How does a helical protein grip a surface that mixes greasy side chains, exposed strand backbone and scattered charges? The first need covering, the second needs hydrogen-bond partners, and the last need compatible neighbours. That is the problem this site on a GIY-YIG domain-containing protein from the PVC group poses for a 91-residue minibinder. All structures and binding outcomes here are computational estimates, and none has been measured.

Target sequence: MVPSLSRDTPVVYILSLRSGVFYVGCSTDFEARLREHEHGTACHTTRVDPPEGLLFVEVQPDFPTARRREAQIKRWSRAKKQALVNRDYRLLQQLSRSRE

Starting binder: MDEAVERIKRMFKRLKRLLEEMKRKLKEEGGKVKSEEIRREIRRLSRKVRRLLRKVRKELRSSGPSDDVMELLMAVQELAYEVYKLMWRMR

Backbone model:
Amino acid sequence: MVPSLSRDTPVVYILSLRSGVFYVGCSTDFEARLREHEHGTACHTTRVDPPEGLLFVEVQPDFPTARRREAQIKRWSRAKKQALVNRDYRLLQQLSRSRE
Amino acid sequence: MDEAVERIKRMFKRLKRLLEEMKRKLKEEGGKVKSEEIRREIRRLSRKVRRLLRKVRKELRSSGPSDDVMELLMAVQELAYEVYKLMWRMR
Repeated sequence: MVPSLSRDTPVVYILSLRSGVFYVGCSTDFEARLREHEHGTACHTTRVDPPEGLLFVEVQPDFPTARRREAQIKRWSRAKKQALVNRDYRLLQQLSRSRE
Repeated sequence: MDEAVERIKRMFKRLKRLLEEMKRKLKEEGGKVKSEEIRREIRRLSRKVRRLLRKVRKELRSSGPSDDVMELLMAVQELAYEVYKLMWRMR
């Protein structure tokens, strides 16, 4: 618990992939997760469509909260994800009131 | 309390200055020896930002979502994003 605080930092993040697709993930050790993405061992999606940029990071108080937030964002439309990436919270709120 | 919010604001300003200093050092340094030192400093900065975010969240729970506290929450999350962008560059 004490040896490395970076390994205990739950985050939700959004990557832009080579195709332009948004990839949503979460991790308690962001550096290790980035190495997995770089080496093609994180998941099939980012192996065949390599990540090109980091668009968003949200630090969460614990991992269960990060997992729930990840799942929530994954279900969002492209427009909602883009609004979050742009920090356009008014637009995000408007889009959330319409059917997702 | 106003005192707690002002302390959080001072911590935020200090961490933002450290971030800008880190960006400047990274821009000036291409060498591998300096890169490892920068990596360690980025990790330390990320831990400090996490601690600051915890303080903001505690203030949110105790004081409620005032405009000041909400602005701080958003600012500290953006600071975290900037720090994690540096981690992205170090991958």

The binder's third helix lays Y81, Y84 and W88 against the target's strands, while its second helix contributes L53 and a row of arginines. This design is our first baseline, and a mutant replaces it only by improving on it.

What happens with R43K and R57L, both in the second helix?

Result: Predicted binding is much weaker. K43 keeps the salt bridge to target E31 but sits near the positive target R35. L57 only grazes target V59, losing arginine's hydrogen bond to that backbone and its contact with target Q60. Either change could be costly.

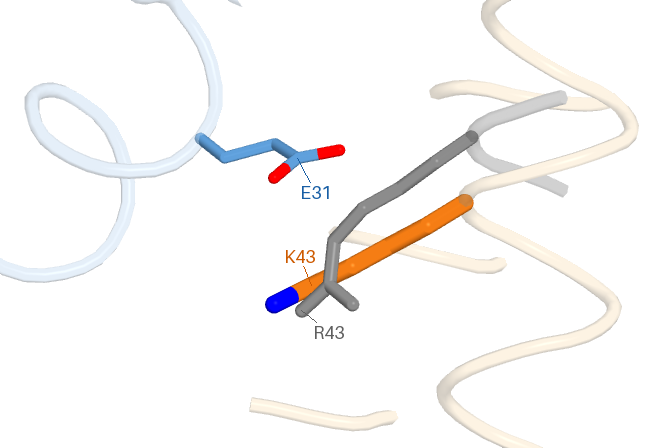
R43K beside target E31, with the old side chain gray, the new one orange and target residues blue. In every panel, a dashed line is a polar contact in that particular model; a bond that most other predictions lack is treated as absent in the text.

Suppose R43E reverses that charge, while R91K changes the binder's tail?

Result: This mutant is far less likely to bind, by the model, and has no reliable pose. R43 pairs with target E31, so a glutamate there plausibly brings repulsion. The effect of lysine, where R91 meets target E38, cannot be separated out.

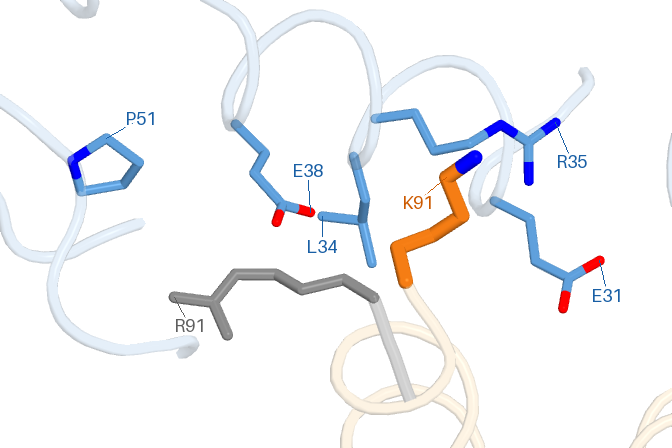
R91K overlaid on the baseline pose, near target L34, R35 and E38.

How does the binder take two valines, R43V and Y84V?

Result: They are expected to hurt badly, and no dependable complex emerges. Valine cannot form the salt bridge to target E31, and it is probably too short to replace Y84's ring against target V11, F30 and V57.

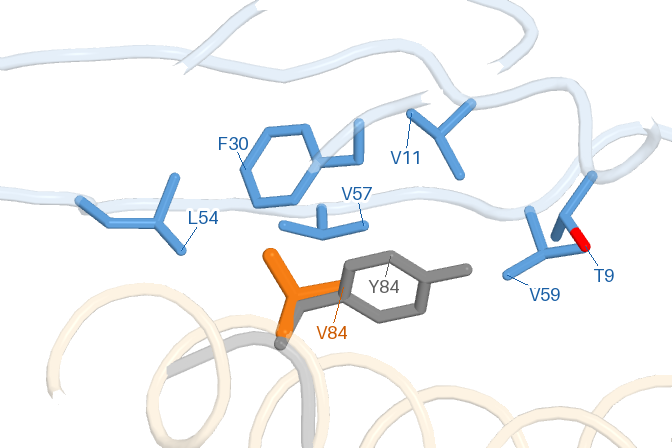
Y84V overlaid on the baseline pose, near target V11, F30 and V57.

What if the third helix keeps that ring and gains another, through Y84F and M87W?

Result: Predicted binding falls sharply, leaving the pose uncertain. F84 lacks only tyrosine's hydroxyl, whereas W87 adds bulk where methionine just brushes target F30, E31 and L34. Crowding is plausible, but the hydroxyl may matter too.

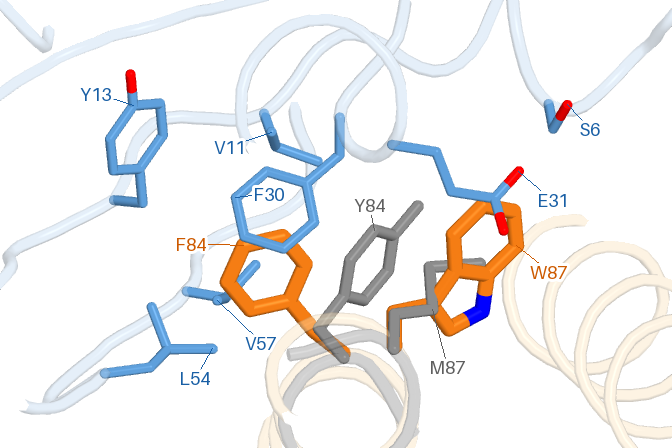
Y84F and M87W overlaid on the baseline pose, near target V11, F30 and E31.

And Y84F together with Q77E and K85V, on the same helix?

Result: The model finds binding much less likely and cannot place the binder securely. Q77 hydrogen-bonds to the backbone of target V59 beside target E58, so glutamate would remove a donor and bring like charges together. K85 only skims target L54, and Y84F's share remains unknown.

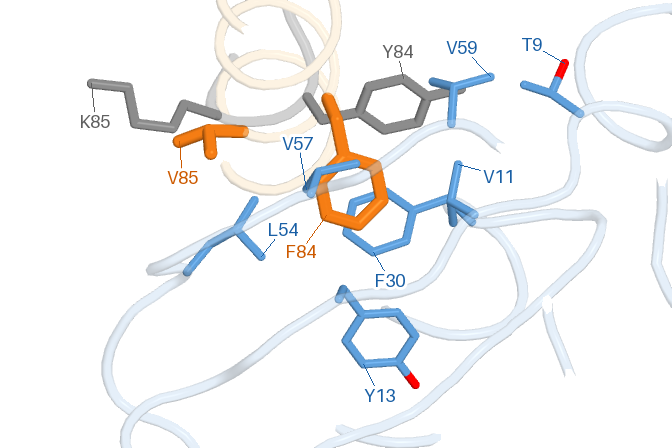
Y84F and K85V overlaid on the baseline pose, near target F30, L54 and V57.

What do you expect from smaller side chains on both helices, R50H and W88F?

Result: Computed binding is far weaker, with no trustworthy pose. R50 hydrogen-bonds to the backbone of target L5, and W88 covers a patch that includes target L15, L34 and L54. The replacements may fall short in this background.

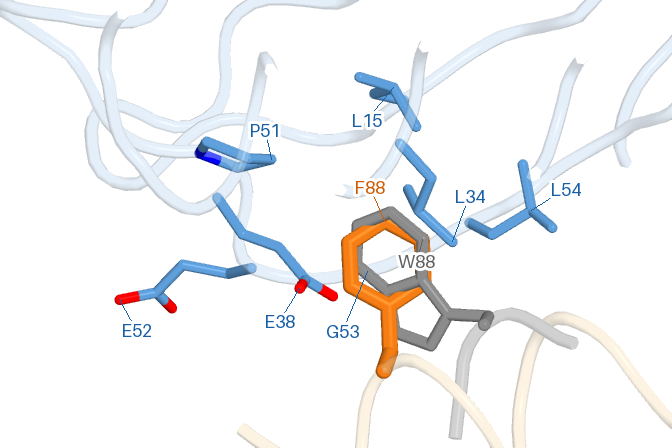
W88F among target L15, L34, P51 and L54.

Where do Y81Q, K85T and W88L take the third helix?

Result: They are expected to hurt greatly, and the binder's placement becomes unclear. Y81 lies along target residues L54 to V57 and hydrogen-bonds to that strand's backbone. Removing both its ring and W88's probably strips away much of the hydrophobic contact.

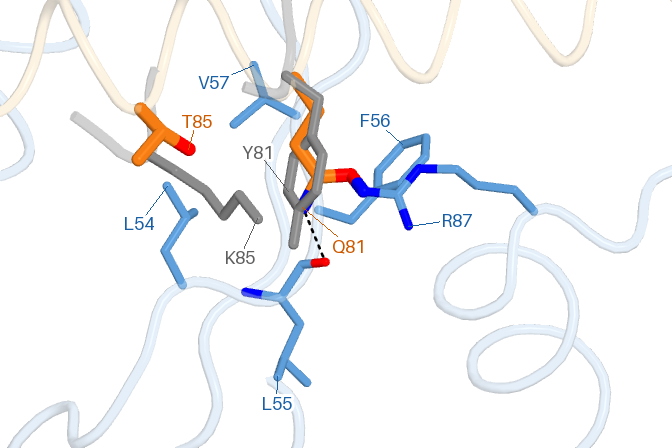
Y81Q and K85T beside target L54 to V57 and R87.

How about R57S, E78Q and Y84M, spread over both helices?

Result: Predicted binding is much weaker, without a credible pose. Serine is probably too short for R57's bond to the target V59 backbone, glutamine cannot keep E78's salt bridge to target R87, and methionine offers target F30 no flat ring.

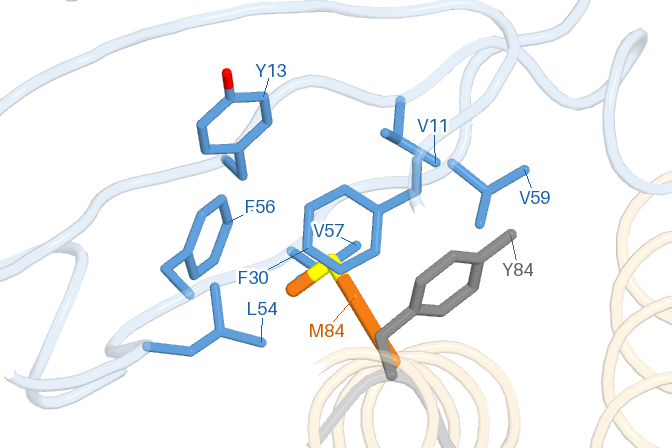
Y84M overlaid on the baseline pose, near target V11, F30 and V57.

What follows from R50K in the second helix, with A80S and K85E in the third?

Result: Binding becomes far less likely, by the model, and the pose is unresolved. Lysine may miss R50's bond to the target L5 backbone. A80 and K85 hardly reach target V59 and L54, respectively, so the contacts explain this large loss poorly.

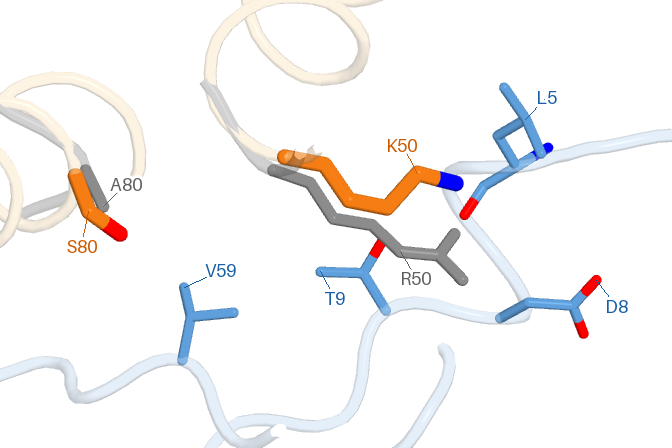
R50K and A80S overlaid on the baseline pose, near target L5, T9 and V59.

Which way do R47H and W88M move things?

Result: Expected binding weakens greatly, and no convincing complex forms. R47 rests against target L5, which histidine may not reach. Flexible methionine may also cover target L15, L34 and L54 less well than an aromatic ring.

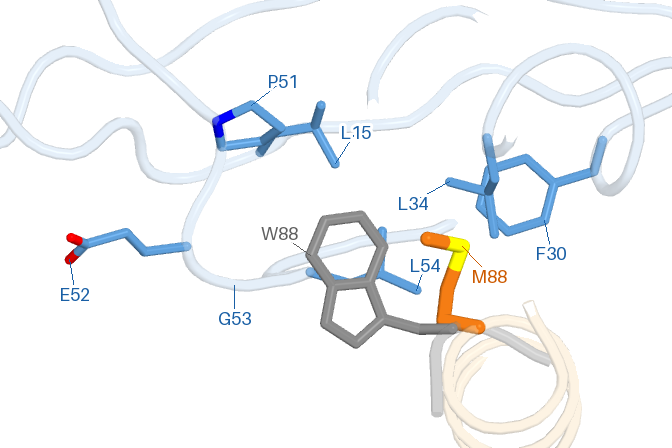
W88M overlaid on the baseline pose, near target L15, L34 and L54.

What about a neutral amide in the second helix, R47Q, paired with R91K?

Result: Predicted binding is stronger, and both mutations enter the baseline. Q47 trades arginine's contact with target L5 for a hydrogen bond to the target S6 backbone, while K91 still lies against target E38. The new bond is a possible cause, though neither mutation is tested alone.

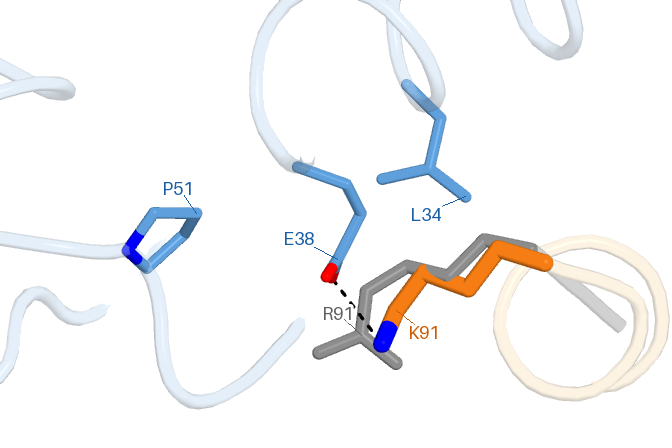
R91K beside target L34, E38 and P51.

From here, what do R50H, R57M and M87L do?

Result: They are expected to hurt severely. R50 and R57, which now hydrogen-bond to the backbone at target D8 and V59, give way to residues that make neither bond. The binder shifts, H50 meets target L5, S6 and E31, and Q47 loses its bond too. L87, like methionine, touches target E31.

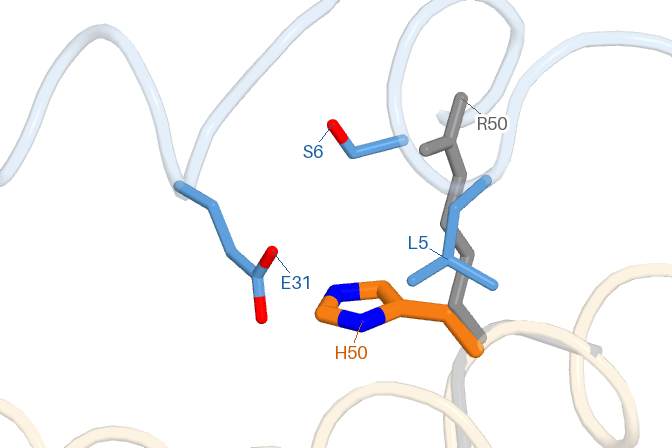
R50H near target L5, S6 and E31, with the old binder overlaid on the new pose.

Suppose R50H and W88F come with M74R, in the third helix?

Result: Modelled binding is much weaker. M74 rests on target Y89, whereas arginine finds no stable partner. In the shifted pose, F88 misses target L15 and L54, H50 lies by target L5 and S6, and Q47 and R57 lose their backbone bonds. Losing methionine's hydrophobic contact may let the binder slide.

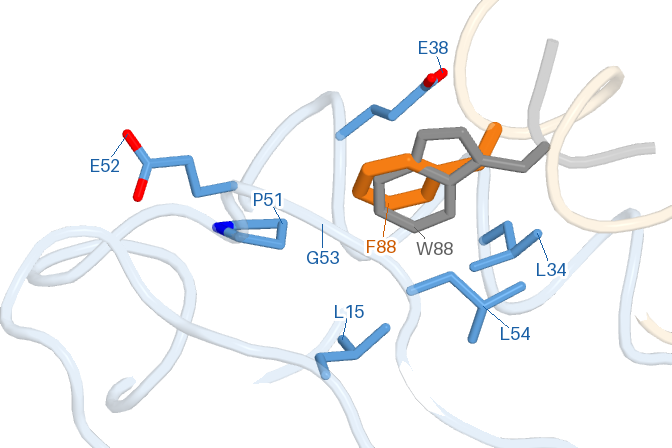
W88F with target L15, L34, P51 and L54.

And if R50H and W88F come instead with V33E, in the second helix?

Result: This mutant is more likely to bind, by the model, and becomes the baseline. H50 gives up arginine's backbone bond but lies against target T9 and V59, and F88 keeps most of tryptophan's patch, including target L15 and L54. Q77 gains contact with target V59, while Q47's bond disappears.

Position 33 has no lasting target contact before or after, so contacts cannot explain its role. Keeping M74, adding E33, or both could separate this mutant from the previous one. Evidently the same pair of mutations can fare very differently in different company.

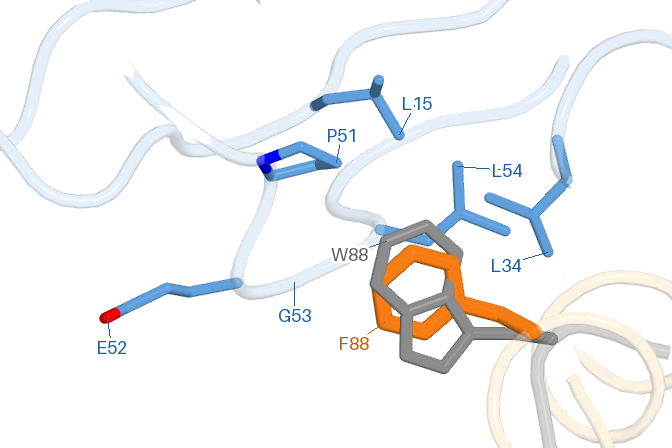
W88F against target L15, L34, G53 and L54.

What comes of M11E in the first helix, combined with M74R and K91R?

Result: Predicted binding drops steeply, and the pose is no longer reliable. M11 has no regular target partner, and arginine could in principle preserve K91's salt bridge to target E38. Suspicion again falls on M74R and the contact with target Y89, though it is not isolated.

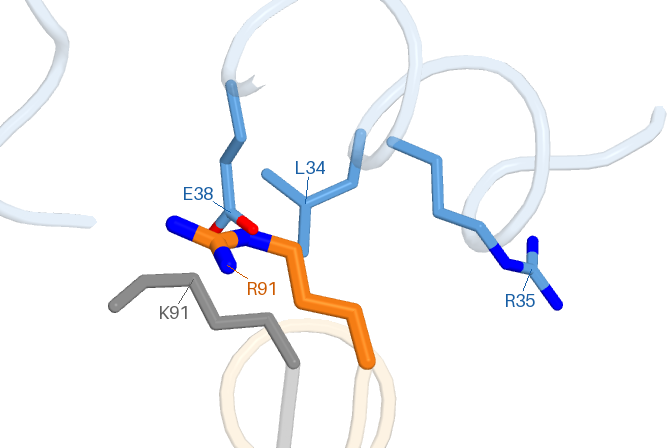
K91R overlaid on the baseline pose, near target L34, R35 and E38.

How does redistributing bulk and charge through Q47W, Y81V and K85D play out?

Result: The model makes binding far less likely. V81 still touches the target strand but loses tyrosine's bond to the target L54 backbone. D85 bonds there instead, and W47 bonds to target E31, yet the binder shifts and R43 swaps target E31 for E38. New hydrogen bonds apparently need not repay a disturbed fit.

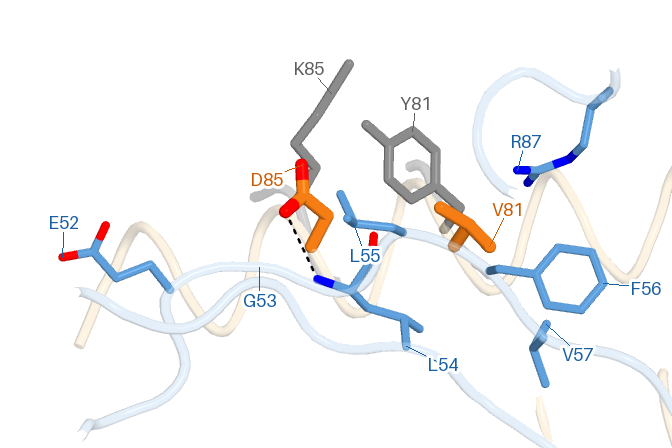
Y81V and K85D near target L54 to V57, with the old binder overlaid on the new pose.

What if Q47L and L53F add hydrophobic surface to the second helix, alongside K91R?

Result: The set is expected to help, and all three join the baseline. L47 settles against target T9, which glutamine only brushes, and F53 extends leucine's contact with target V59 to Q60 and P61. R91 keeps the salt bridge to target E38. Broader packing plausibly outweighs the loss of R57's backbone bond.

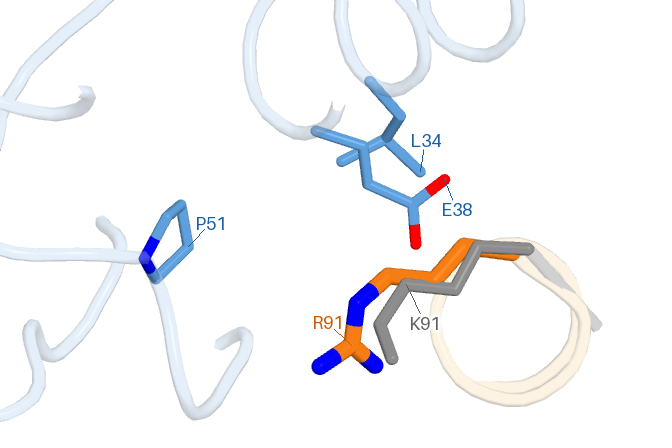
K91R beside target L34, E38 and P51.

What would you guess for E78Q, Y81M and F88E, all in the third helix?

Result: Computed binding is far weaker, with no clear placement. Q78 cannot form the salt bridge to target R87, M81 lacks tyrosine's ring and hydroxyl, and E88 would press a charge against target L15, L34 and L54. Each could contribute.

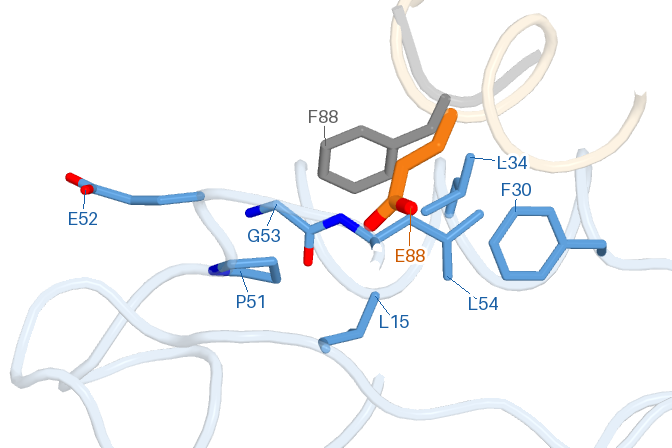
F88E overlaid on the baseline pose, near target L15, L34 and L54.

How do L47Q and R57M, in the second helix, compare?

Result: Predicted binding is essentially unchanged, so the baseline stays. Q47 loosens the contact with target T9, and M57 loses arginine's contact with target P61, while R91 gains one with target L34. These contacts may matter little here, or the changes may cancel.

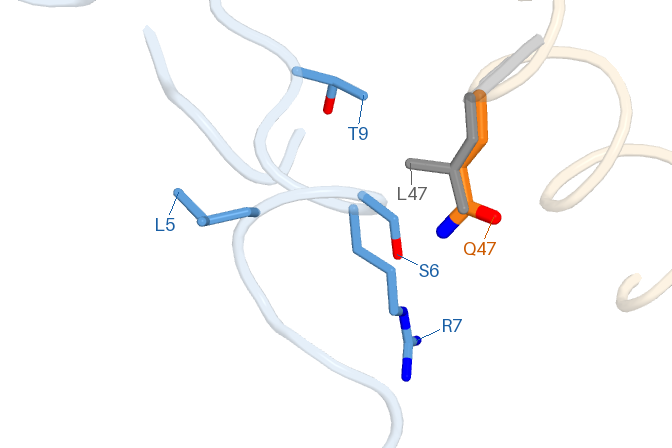
L47Q near target L5, S6, R7 and T9.

The best design is therefore the baseline reached with Q47L, L53F and K91R. It differs from the start by V33E, R47L, R50H, L53F and W88F. Its predicted binding is far stronger, and its interface is modelled with confidence.

Final binder: MDEAVERIKRMFKRLKRLLEEMKRKLKEEGGKEKSEEIRREIRRLSLKVHRLFRKVRKELRSSGPSDDVMELLMAVQELAYEVYKLMFRMR

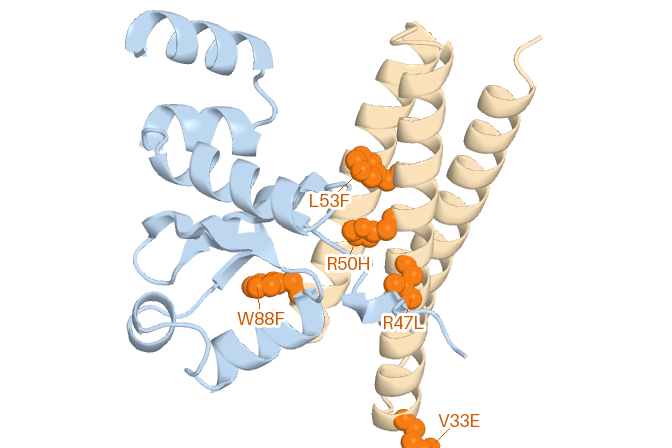
The final complex, with the target pale blue, the binder pale orange and side chains that differ from the start as orange spheres.

What, then, does this target want? The predictions favor an aromatic face on the binder's third helix: Y81 along target L54 to V57, Y84 against target V11, F30 and V57, and a ring at position 88 over target L15 and L34. Binder Y81 and Q77 supply hydrogen bonds to the strand backbone, and M74 covers target Y89. On the second helix, they favor H50 and F53 packing around target T9 and V59 to P61, with some latitude at positions 47 and 57. Around this core, binder R43, E78 and R91 complement target E31, R87 and E38, respectively.

The predictions disfavor combinations that remove the central rings, place acids beside target E31 or E58, or put arginine at binder position 74. Since every mutant carries several mutations, each preference is an inference that may depend on the rest of the sequence.